The target was a hydrogenase maturation protease from a Verrucomicrobiota bacterium, or possibly one domain of it.

Target sequence: MKISRRPTLIIGYGNPLRGDDAFGWHAAHRLVTLAQGKSVRVLPAHQLTPELAEPISEAELVIFIDASHQGEPGAWQCKDIARNVLLAPDCSFAHYLTPVALLVFARMVYGACPRALLFSFTTESFGCGETLTRSAKAALPEVLQRILAIL

Its binding site combined a short strand, flanking loops and a largely nonpolar helical surface. The starting design was a 64-residue minibinder.

Starting sequence: SMKINIIVEYDPETQKLSAPYKYTPPTEDDVKNVESILKIIPASQEIAIRFLKILLERLKEALQ

Computed backbone of the complex, before any changes:
């Protein structure tokens, strides 16, 4: 029996000039190559934009990859954020879109409710420059391995 | 089609955009609300402007 699935969408985002802020961007660039041959679309981005709501609406599963100050520095987490979208009655943001805000927007304008995971690496500082810290470099293959196992 | 009544609010002091919604059909007042915010939002708020333009198009489509 052959099972046909809508694609998984991977959005790895962050500023490539701000050190560990780029963790998600680097992860997505690695996945462009590593996920070849799988039913997946990989989008590296500098930030989340409202136009991403349309490809989100076409996906069965959306995986976001980013960096955060929340959590234990040097660690990473995987959270199912579909419940946060369900519980969020509005789409709000001040300077940049968050994954939850973007998913709420996709629901508002397209009626879409994909499953959604957020992989976050915890950093102490977003620094300046184009390179990841030693701890972020060490976490990257672990996050990639976990995501590839999902695909 | 969009089945959500949306009340969009923009706070110029915090530069925060909020779009709380309810499970009711959109109305002409929703369109007017988004249009009024687009008139006052600073041009530097590029992400918020793009957000509001997409929302406005979808609201107008839902009312046709």
């Amino acid at each position: 029996m052959k099972i046909s699935r809508r694609p998984t969408l991977i959005i790895g985002y962050g500023n490539p000039l701000r050190g560990d802020d780029a963790f998600g961007w680097h992860a997505a660039h690695r996945l462009v190559t590593l996920a070849q041959g799988k039913s997946v679309r990989v989008l590296p981005a500098h930030q989340l934009t409202p136009e991403l709501a349309e490809p989100i609406s076409e996906a069965e599963l959306v995986i976001f990859i980013d960096a955060s100050h929340q959590g234990e520095p040097g660690a990473w987490q995987c959270k199912d954020i579909a419940r946060n979208v369900l519980l969020a009655p509005d789409c709000s943001f001040a300077h940049y879109l968050t994954p939850v805000a973007l998913l709420v927007f996709a629901r508002m304008v397209y009626g879409a409710c994909p499953r959604a995971l957020l992989f976050s690496f915890t950093t102490e500082s977003f620094g300046c420059g184009e390179t990841l810290t030693r701890s972020a470099k060490a976490a990257l293959p672990e996050v990639l391995q976990r995501i590839l196992a999902i695909l | 089609s969009m089945k959500i009544n949306i009340i969009v609010e923009y706070d110029p002091e915090t530069q925060k955009l909020s779009a709380p919604y309810k499970y009711t059909p959109p109305t002409e007042d929703d369109v007017k609300n988004v249009e009024s915010i687009l008139k006052i939002i600073p041009a530097s708020q590029e992400i918020a402007i793009r957000f509001l333009k997409i929302l406005l198009e979808r609201l107008k489509e839902a009312l046709q």

The binder's second strand paired with the target's C91–F93 strand, while its second helix lay across the target's P50, F93, F105 and V109. All structures and binding changes described here were computational predictions rather than observations. Mutated positions always refer to the binder.

## Variant 1: positions 2 and 21

M to Q at position 2, with Y to N at position 21, was predicted to be damaging. Position 2 made no lasting contact either way. On the second strand, asparagine kept tyrosine's hydrogen bond to target R107, but lost the backbone bond to target P89 and the packing against target R107 and M108. The small amide probably could not replace the ring's broad surface.

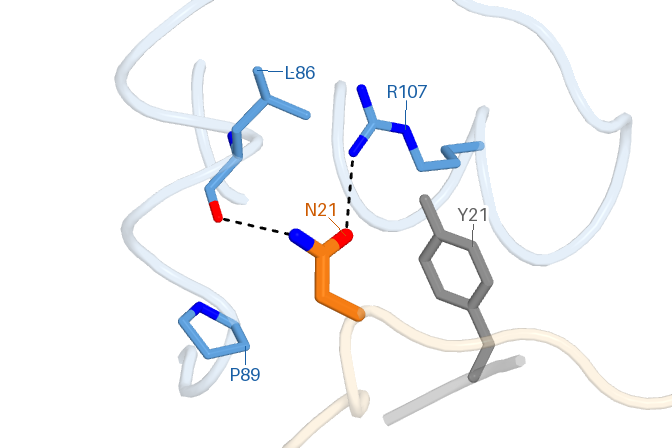
Y to N at position 21 near target L86, P89 and R107, with the old binder overlaid on the new pose (old side chain gray, new orange, target residues blue). Here and below, any dashes link polar atoms that lie close in one sampled model; the text goes by what most predictions agree on, which may be fewer bonds.

## Variant 2: positions 48 and 55

The calculation strongly disfavored A to L at position 48 combined with L to K at position 55, and could not place the variant reliably. In the binder's second helix, A48 had rested against target F93, and L55 had grazed target F105, M108 and V109. Crowding at the first position or a charge beside nonpolar groups at the second could have been responsible.

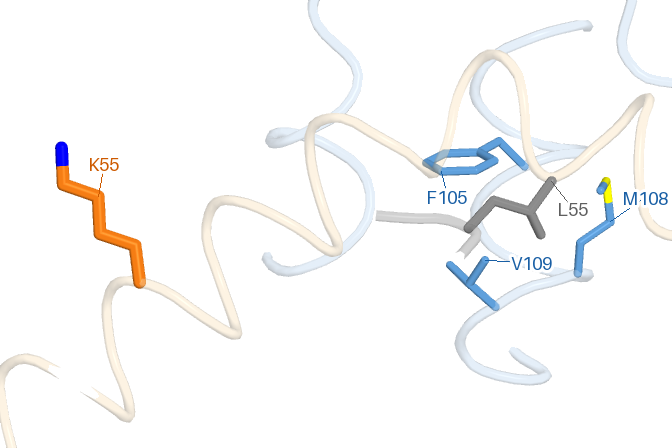
L to K at position 55, overlaid on the earlier pose, with target F105, M108 and V109.

## Variant 3: positions 17 and 55

L to I at position 17 and L to R at position 55 were together predicted to be severely damaging. No dependable binding arrangement emerged. Binder L17 had met target F93 through both a backbone hydrogen bond and side-chain packing. Isoleucine's earlier branching might have spoiled that fit, while arginine again brought charge to nonpolar surroundings.

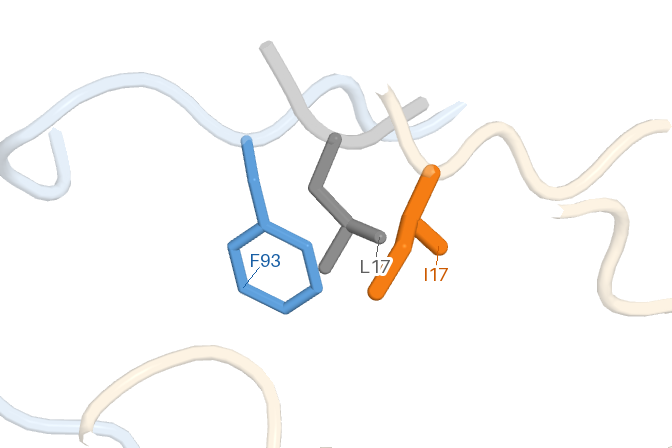
L to I at position 17 beside target F93.

## Variant 4: positions 17, 47 and 51

L to K at position 17, I to V at position 47 and F to A at position 51 were heavily disfavored by the calculation, which left the complex uncertain. The original side chains all touched target F93, with binder I47 also reaching target L97 and binder F51 reaching target F105. Shrinking this nonpolar cluster while adding a charge plausibly dismantled it.

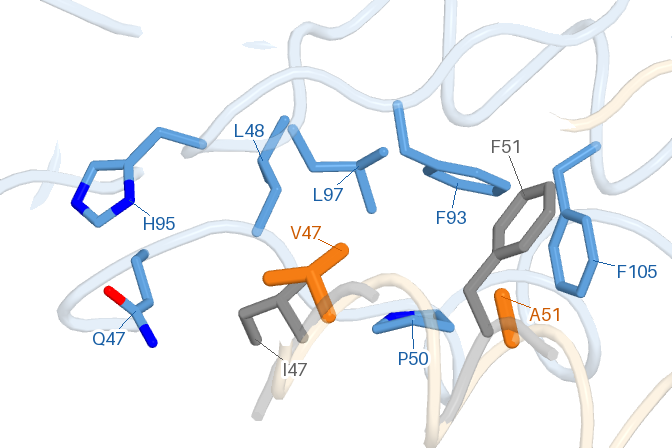
I to V at position 47 and F to A at position 51, with target Q47, P50, F93, L97 and F105.

## Variant 5: positions 50 and 51

Pairing R to V at position 50 with F to Y at position 51 was predicted to be highly damaging, and gave no trustworthy placement. Valine could not reproduce the salt bridge from binder R50 to target E51. Tyrosine added a hydroxyl among target P50, C91, F93 and F105, where it may have lacked room or a partner.

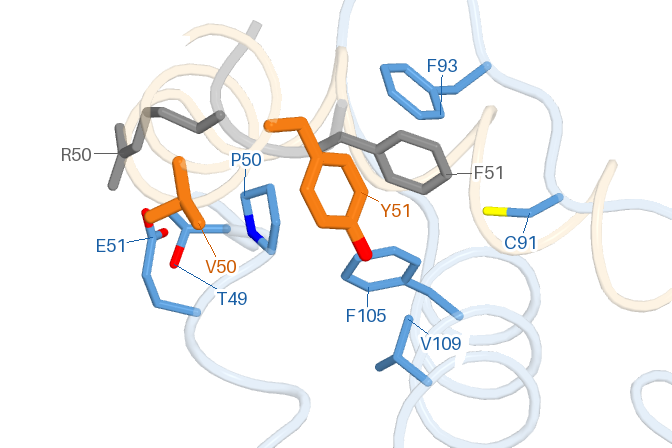
R to V at position 50 and F to Y at position 51, overlaid on the earlier pose, with target P50, E51, F93 and F105.

## Variant 6: positions 54 and 55

I to M at position 54, alongside L to K at position 55, was strongly disfavored by the calculation. How the variant would sit remained unresolved. Binder I54 had fitted against target P50, E51 and F105, and flexible methionine might have filled that space less well. Lysine at position 55, shared with variant 2, was also a suspect.

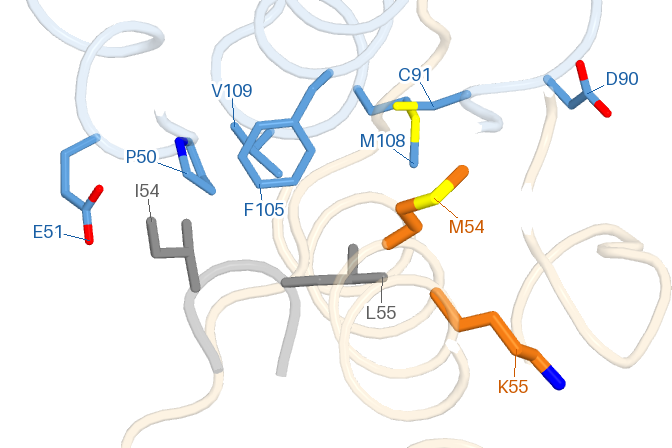
I to M at position 54 and L to K at position 55, overlaid on the earlier pose, with target P50, E51, F105 and V109.

## Variant 7: positions 54 and 58

The calculation disfavored I to V at position 54 together with R to Y at position 58. The shorter valine still met target F105 but no longer reached target P50 or E51. Tyrosine stayed against target V109, yet lost arginine's hydrogen bond to that residue's backbone and its contact with target Y110. Both changes thinned the helix's interface, so either could have contributed.

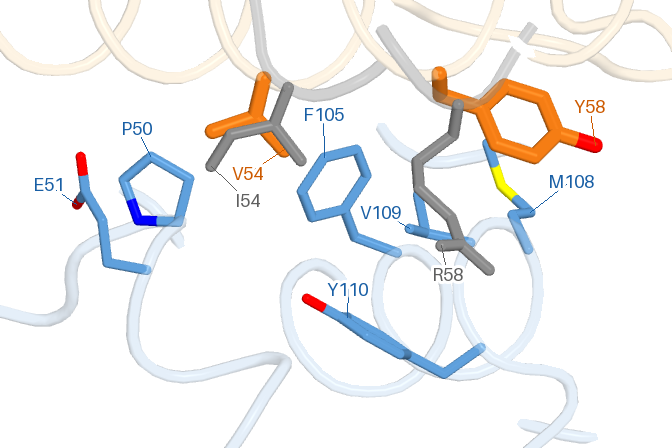
I to V at position 54 and R to Y at position 58, with target P50, E51, F105, V109 and Y110.

## Variant 8: positions 47, 48 and 59

Severe damage was predicted for I to P at position 47, A to I at position 48 and L to M at position 59. The variant found no convincing orientation. Binder L59 had made no persistent contact, whereas I47 and A48 had both touched target F93. Proline may have distorted the helix, and isoleucine may have crowded the space alanine occupied.

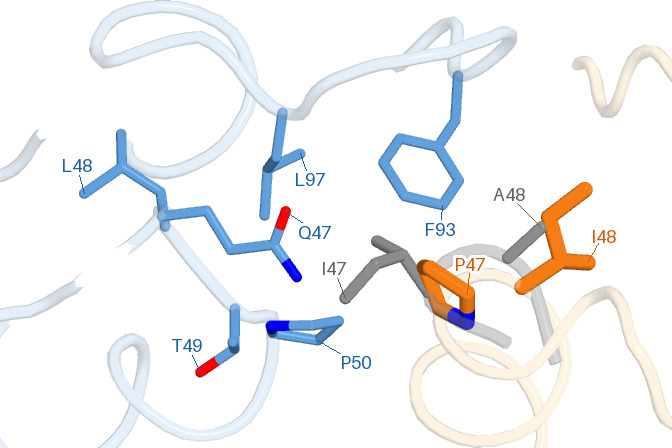
I to P at position 47 and A to I at position 48, with target Q47, P50, F93 and L97.

## Variant 9: positions 48 and 50

A to Y at position 48 with R to G at position 50 was predicted to be damaging, and its contacts could not be assigned reliably. Tyrosine put a large ring where a methyl group had met target F93. Glycine removed the side chain that had reached target T49, P50 and E51, and may also have loosened the helix.

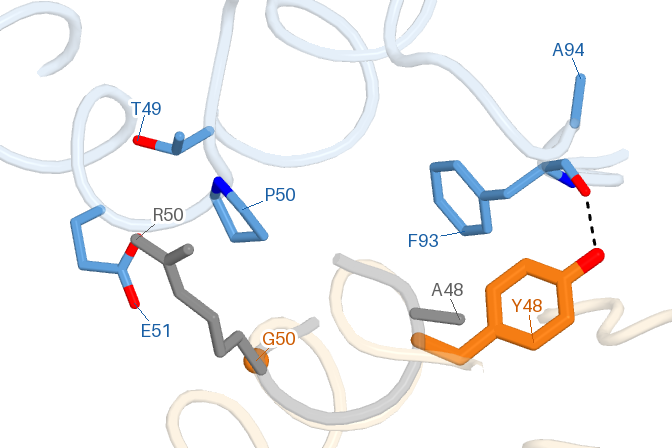
A to Y at position 48 and R to G at position 50, with target T49, P50, E51, F93 and A94.

## Variant 10: positions 47 and 55

I to V at position 47 plus L to I at position 55 was disfavored by the calculation. Valine retained target P50, F93 and L97 but fell short of target Q47. Isoleucine settled against target F105, while binder R58 lost touch with target Y110. Since both mutations preserved nonpolar character, length and branching apparently mattered too.

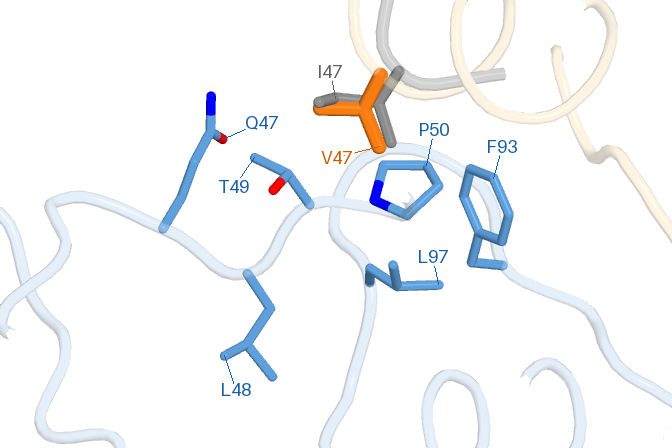
I to V at position 47, with target Q47, P50, F93 and L97.

## Variant 11: positions 20 and 45

P to S at position 20 with Q to N at position 45 was predicted to be advantageous, and the variant became the running best. Serine kept proline's contact with target D90 and may have suited the strand better. In a binder loop, glutamine had only brushed target A94, whereas the shorter asparagine hydrogen-bonded to its backbone. Either mutation could have supplied the gain.

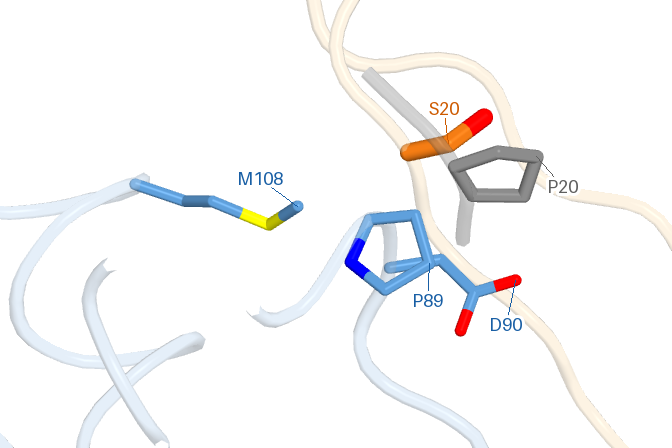
P to S at position 20, with target P89, D90 and M108.

## Variant 12: positions 6 and 55

The calculation strongly disfavored I to T at position 6 combined with L to S at position 55, and settled on no credible complex. Binder I6, on the first strand, had leaned against target M108, while L55 lightly touched target F105. Smaller, polar replacements probably weakened this nonpolar patch, and perhaps the binder's own fold.

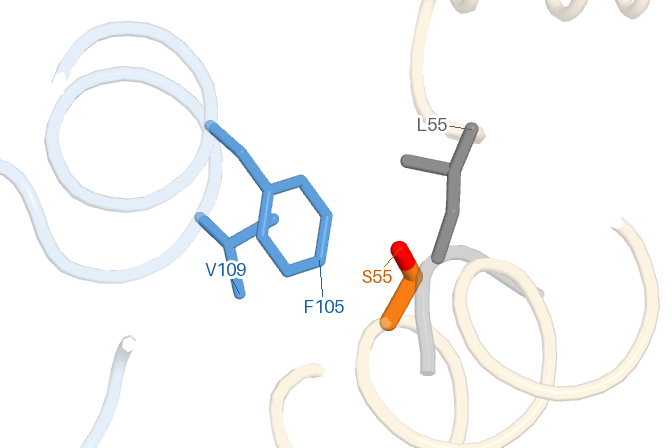
L to S at position 55, with target F105 and V109.

## Variant 13: positions 7 and 51

I to T at position 7 and F to L at position 51 were favored by the calculation, and both entered the running best. Position 7, on the first strand, had no sustained target contact before or after. Leucine kept target P50, F93 and F105 but gave up target C91, and binder N45 lost its hydrogen bond. These losses did not explain the gain, although leucine may have fitted the pocket more comfortably.

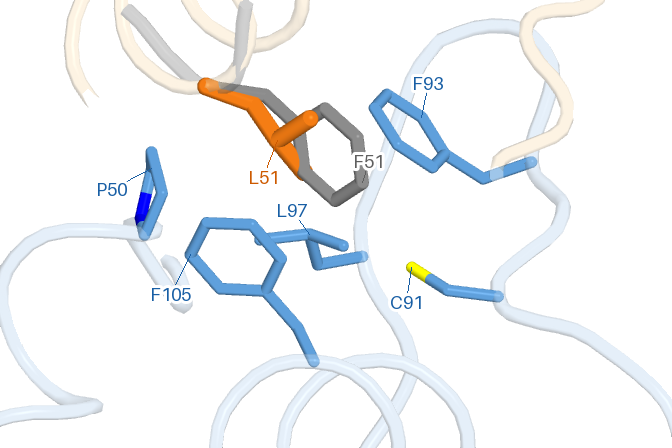
F to L at position 51, with target P50, C91, F93, L97 and F105.

## Variant 14: positions 15, 45 and 51

Q to G at position 15, N to D at position 45 and L to I at position 51 were jointly predicted to be damaging. Glycine forfeited glutamine's packing against target H95, and aspartate only skimmed that residue. Isoleucine kept leucine's partners, but binder I47 lost target Q47, T49 and F93. New contacts from binder K16 and A19 apparently did not compensate.

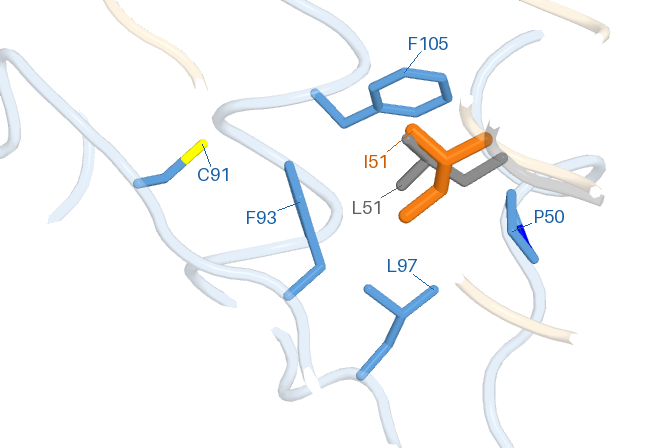
L to I at position 51, with target P50, C91, F93, L97 and F105.

## Variant 15: positions 4, 16 and 23

The calculation favored I to F at position 4, K to I at position 16 and Y to P at position 23, and this variant became the running best. Phenylalanine kept the contact with target V109, position 16 still only grazed target S92, F93 and A94, and loop position 23 had no stable contact. Binder R50 lost some packing against target E51. The contacts left the improvement unexplained, though isoleucine's preference for strands may have helped.

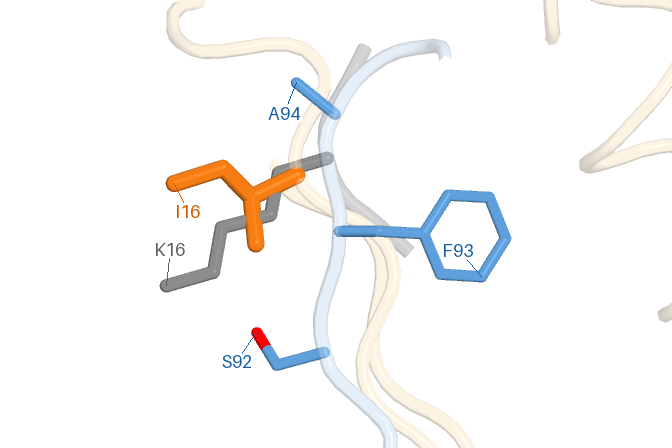
K to I at position 16, with target S92, F93 and A94.

## Variant 16: positions 43 and 48

A to P at position 43, accompanied by A to I at position 48, was predicted to be damaging. Loop position 43 made no regular contact in either form. Isoleucine met target A94 instead of F93, binder I47 lost target Q47 and T49, and binder S18 lost its hydrogen bond to target S92. Despite some new contacts elsewhere, the added bulk seemed to shift the interface unfavorably.

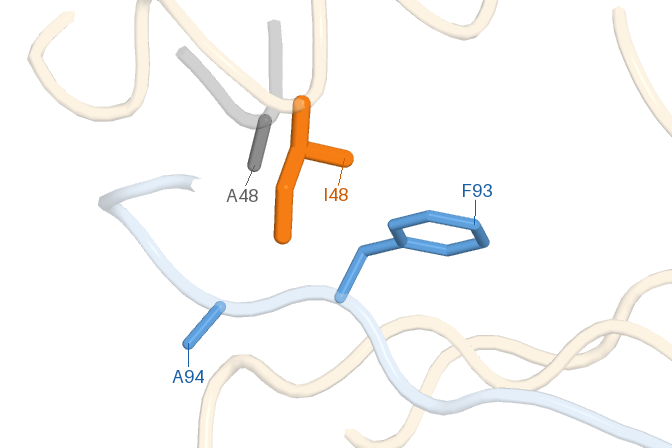
A to I at position 48, with target F93 and A94.

## Variant 17: positions 41 and 58

I to V at position 41 with R to K at position 58 was predicted to be tolerated, changing little, and was not carried forward. Neither loop residue at position 41 engaged the target steadily. Lysine still lay against target V109 without arginine's backbone hydrogen bond, while binder I54 gained contact with that same residue. The bond therefore seemed dispensable in this setting.

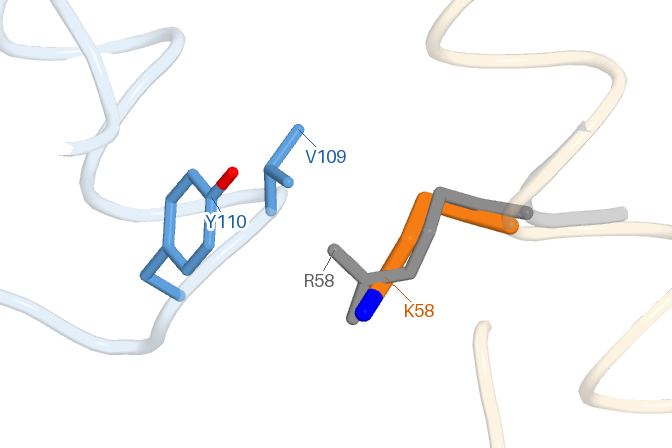
R to K at position 58, with target V109 and Y110.

## Variant 18: positions 15 and 24

Q to G at position 15 and T to G at position 24 were disfavored by the calculation. Loop position 24 had no enduring contact, but binder Q15 had both packed against and hydrogen-bonded to target H95. Glycine did neither, and binder F4 and S20 also lost their contacts, although I16 and R50 made new ones. As in variant 14, losing the glutamine was a plausible cause.

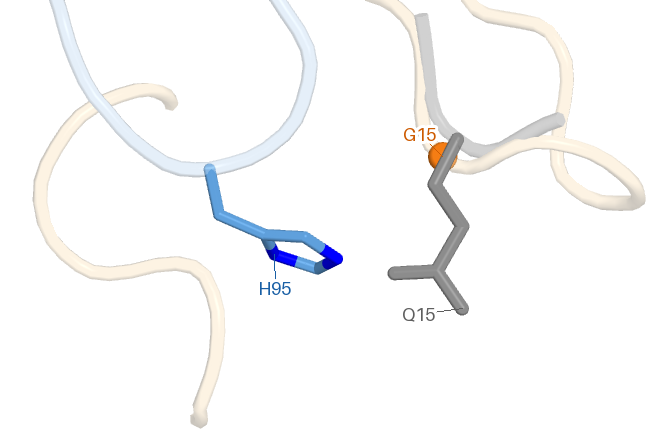
Q to G at position 15 beside target H95.

## What the target wanted

The best design overall was variant 15, which also carried the mutations of variants 11 and 13. It was strongly favored over the start, and its interface was predicted with confidence.

Final sequence: SMKFNITVEYDPETQILSASYKPTPPTEDDVKNVESILKIIPASNEIAIRLLKILLERLKEALQ

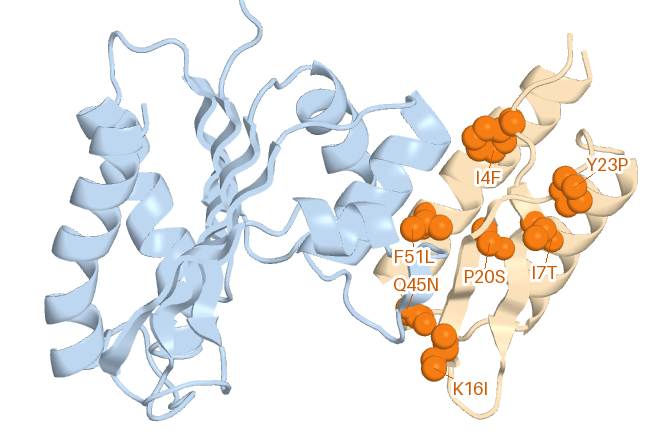
The whole final complex, with the target pale blue, the binder pale orange and side chains differing from the start as orange spheres.

The predictions favored a paired strand beside a closely fitted nonpolar helix face. Binder L17 and A19 made backbone hydrogen bonds to target F93 and C91. On the binder's helix, the preferred residues were isoleucine at 47 and 54, a small alanine at 48, and leucine at 51 and 55, together covering target P50, F93, L97 and F105. The binder's hydrophobic F4 covered target V109, and its I6 and Y21 covered target M108.

Polar groups suited the rim: binder Q15 reached target H95, S18 reached target S92, N45 bonded to target A94 in the final model, and R50 formed a salt bridge with target E51. A long basic side chain, arginine or lysine, served at position 58.

The predictions argued against bulk at position 48, charged or polar residues at 55, shorter side chains at 47 and 54, alanine or tyrosine at 51, loss of arginine at 50, and glycine at 15. Because every variant combined mutations, these preferences remained inferences from recurring patterns and modelled contacts.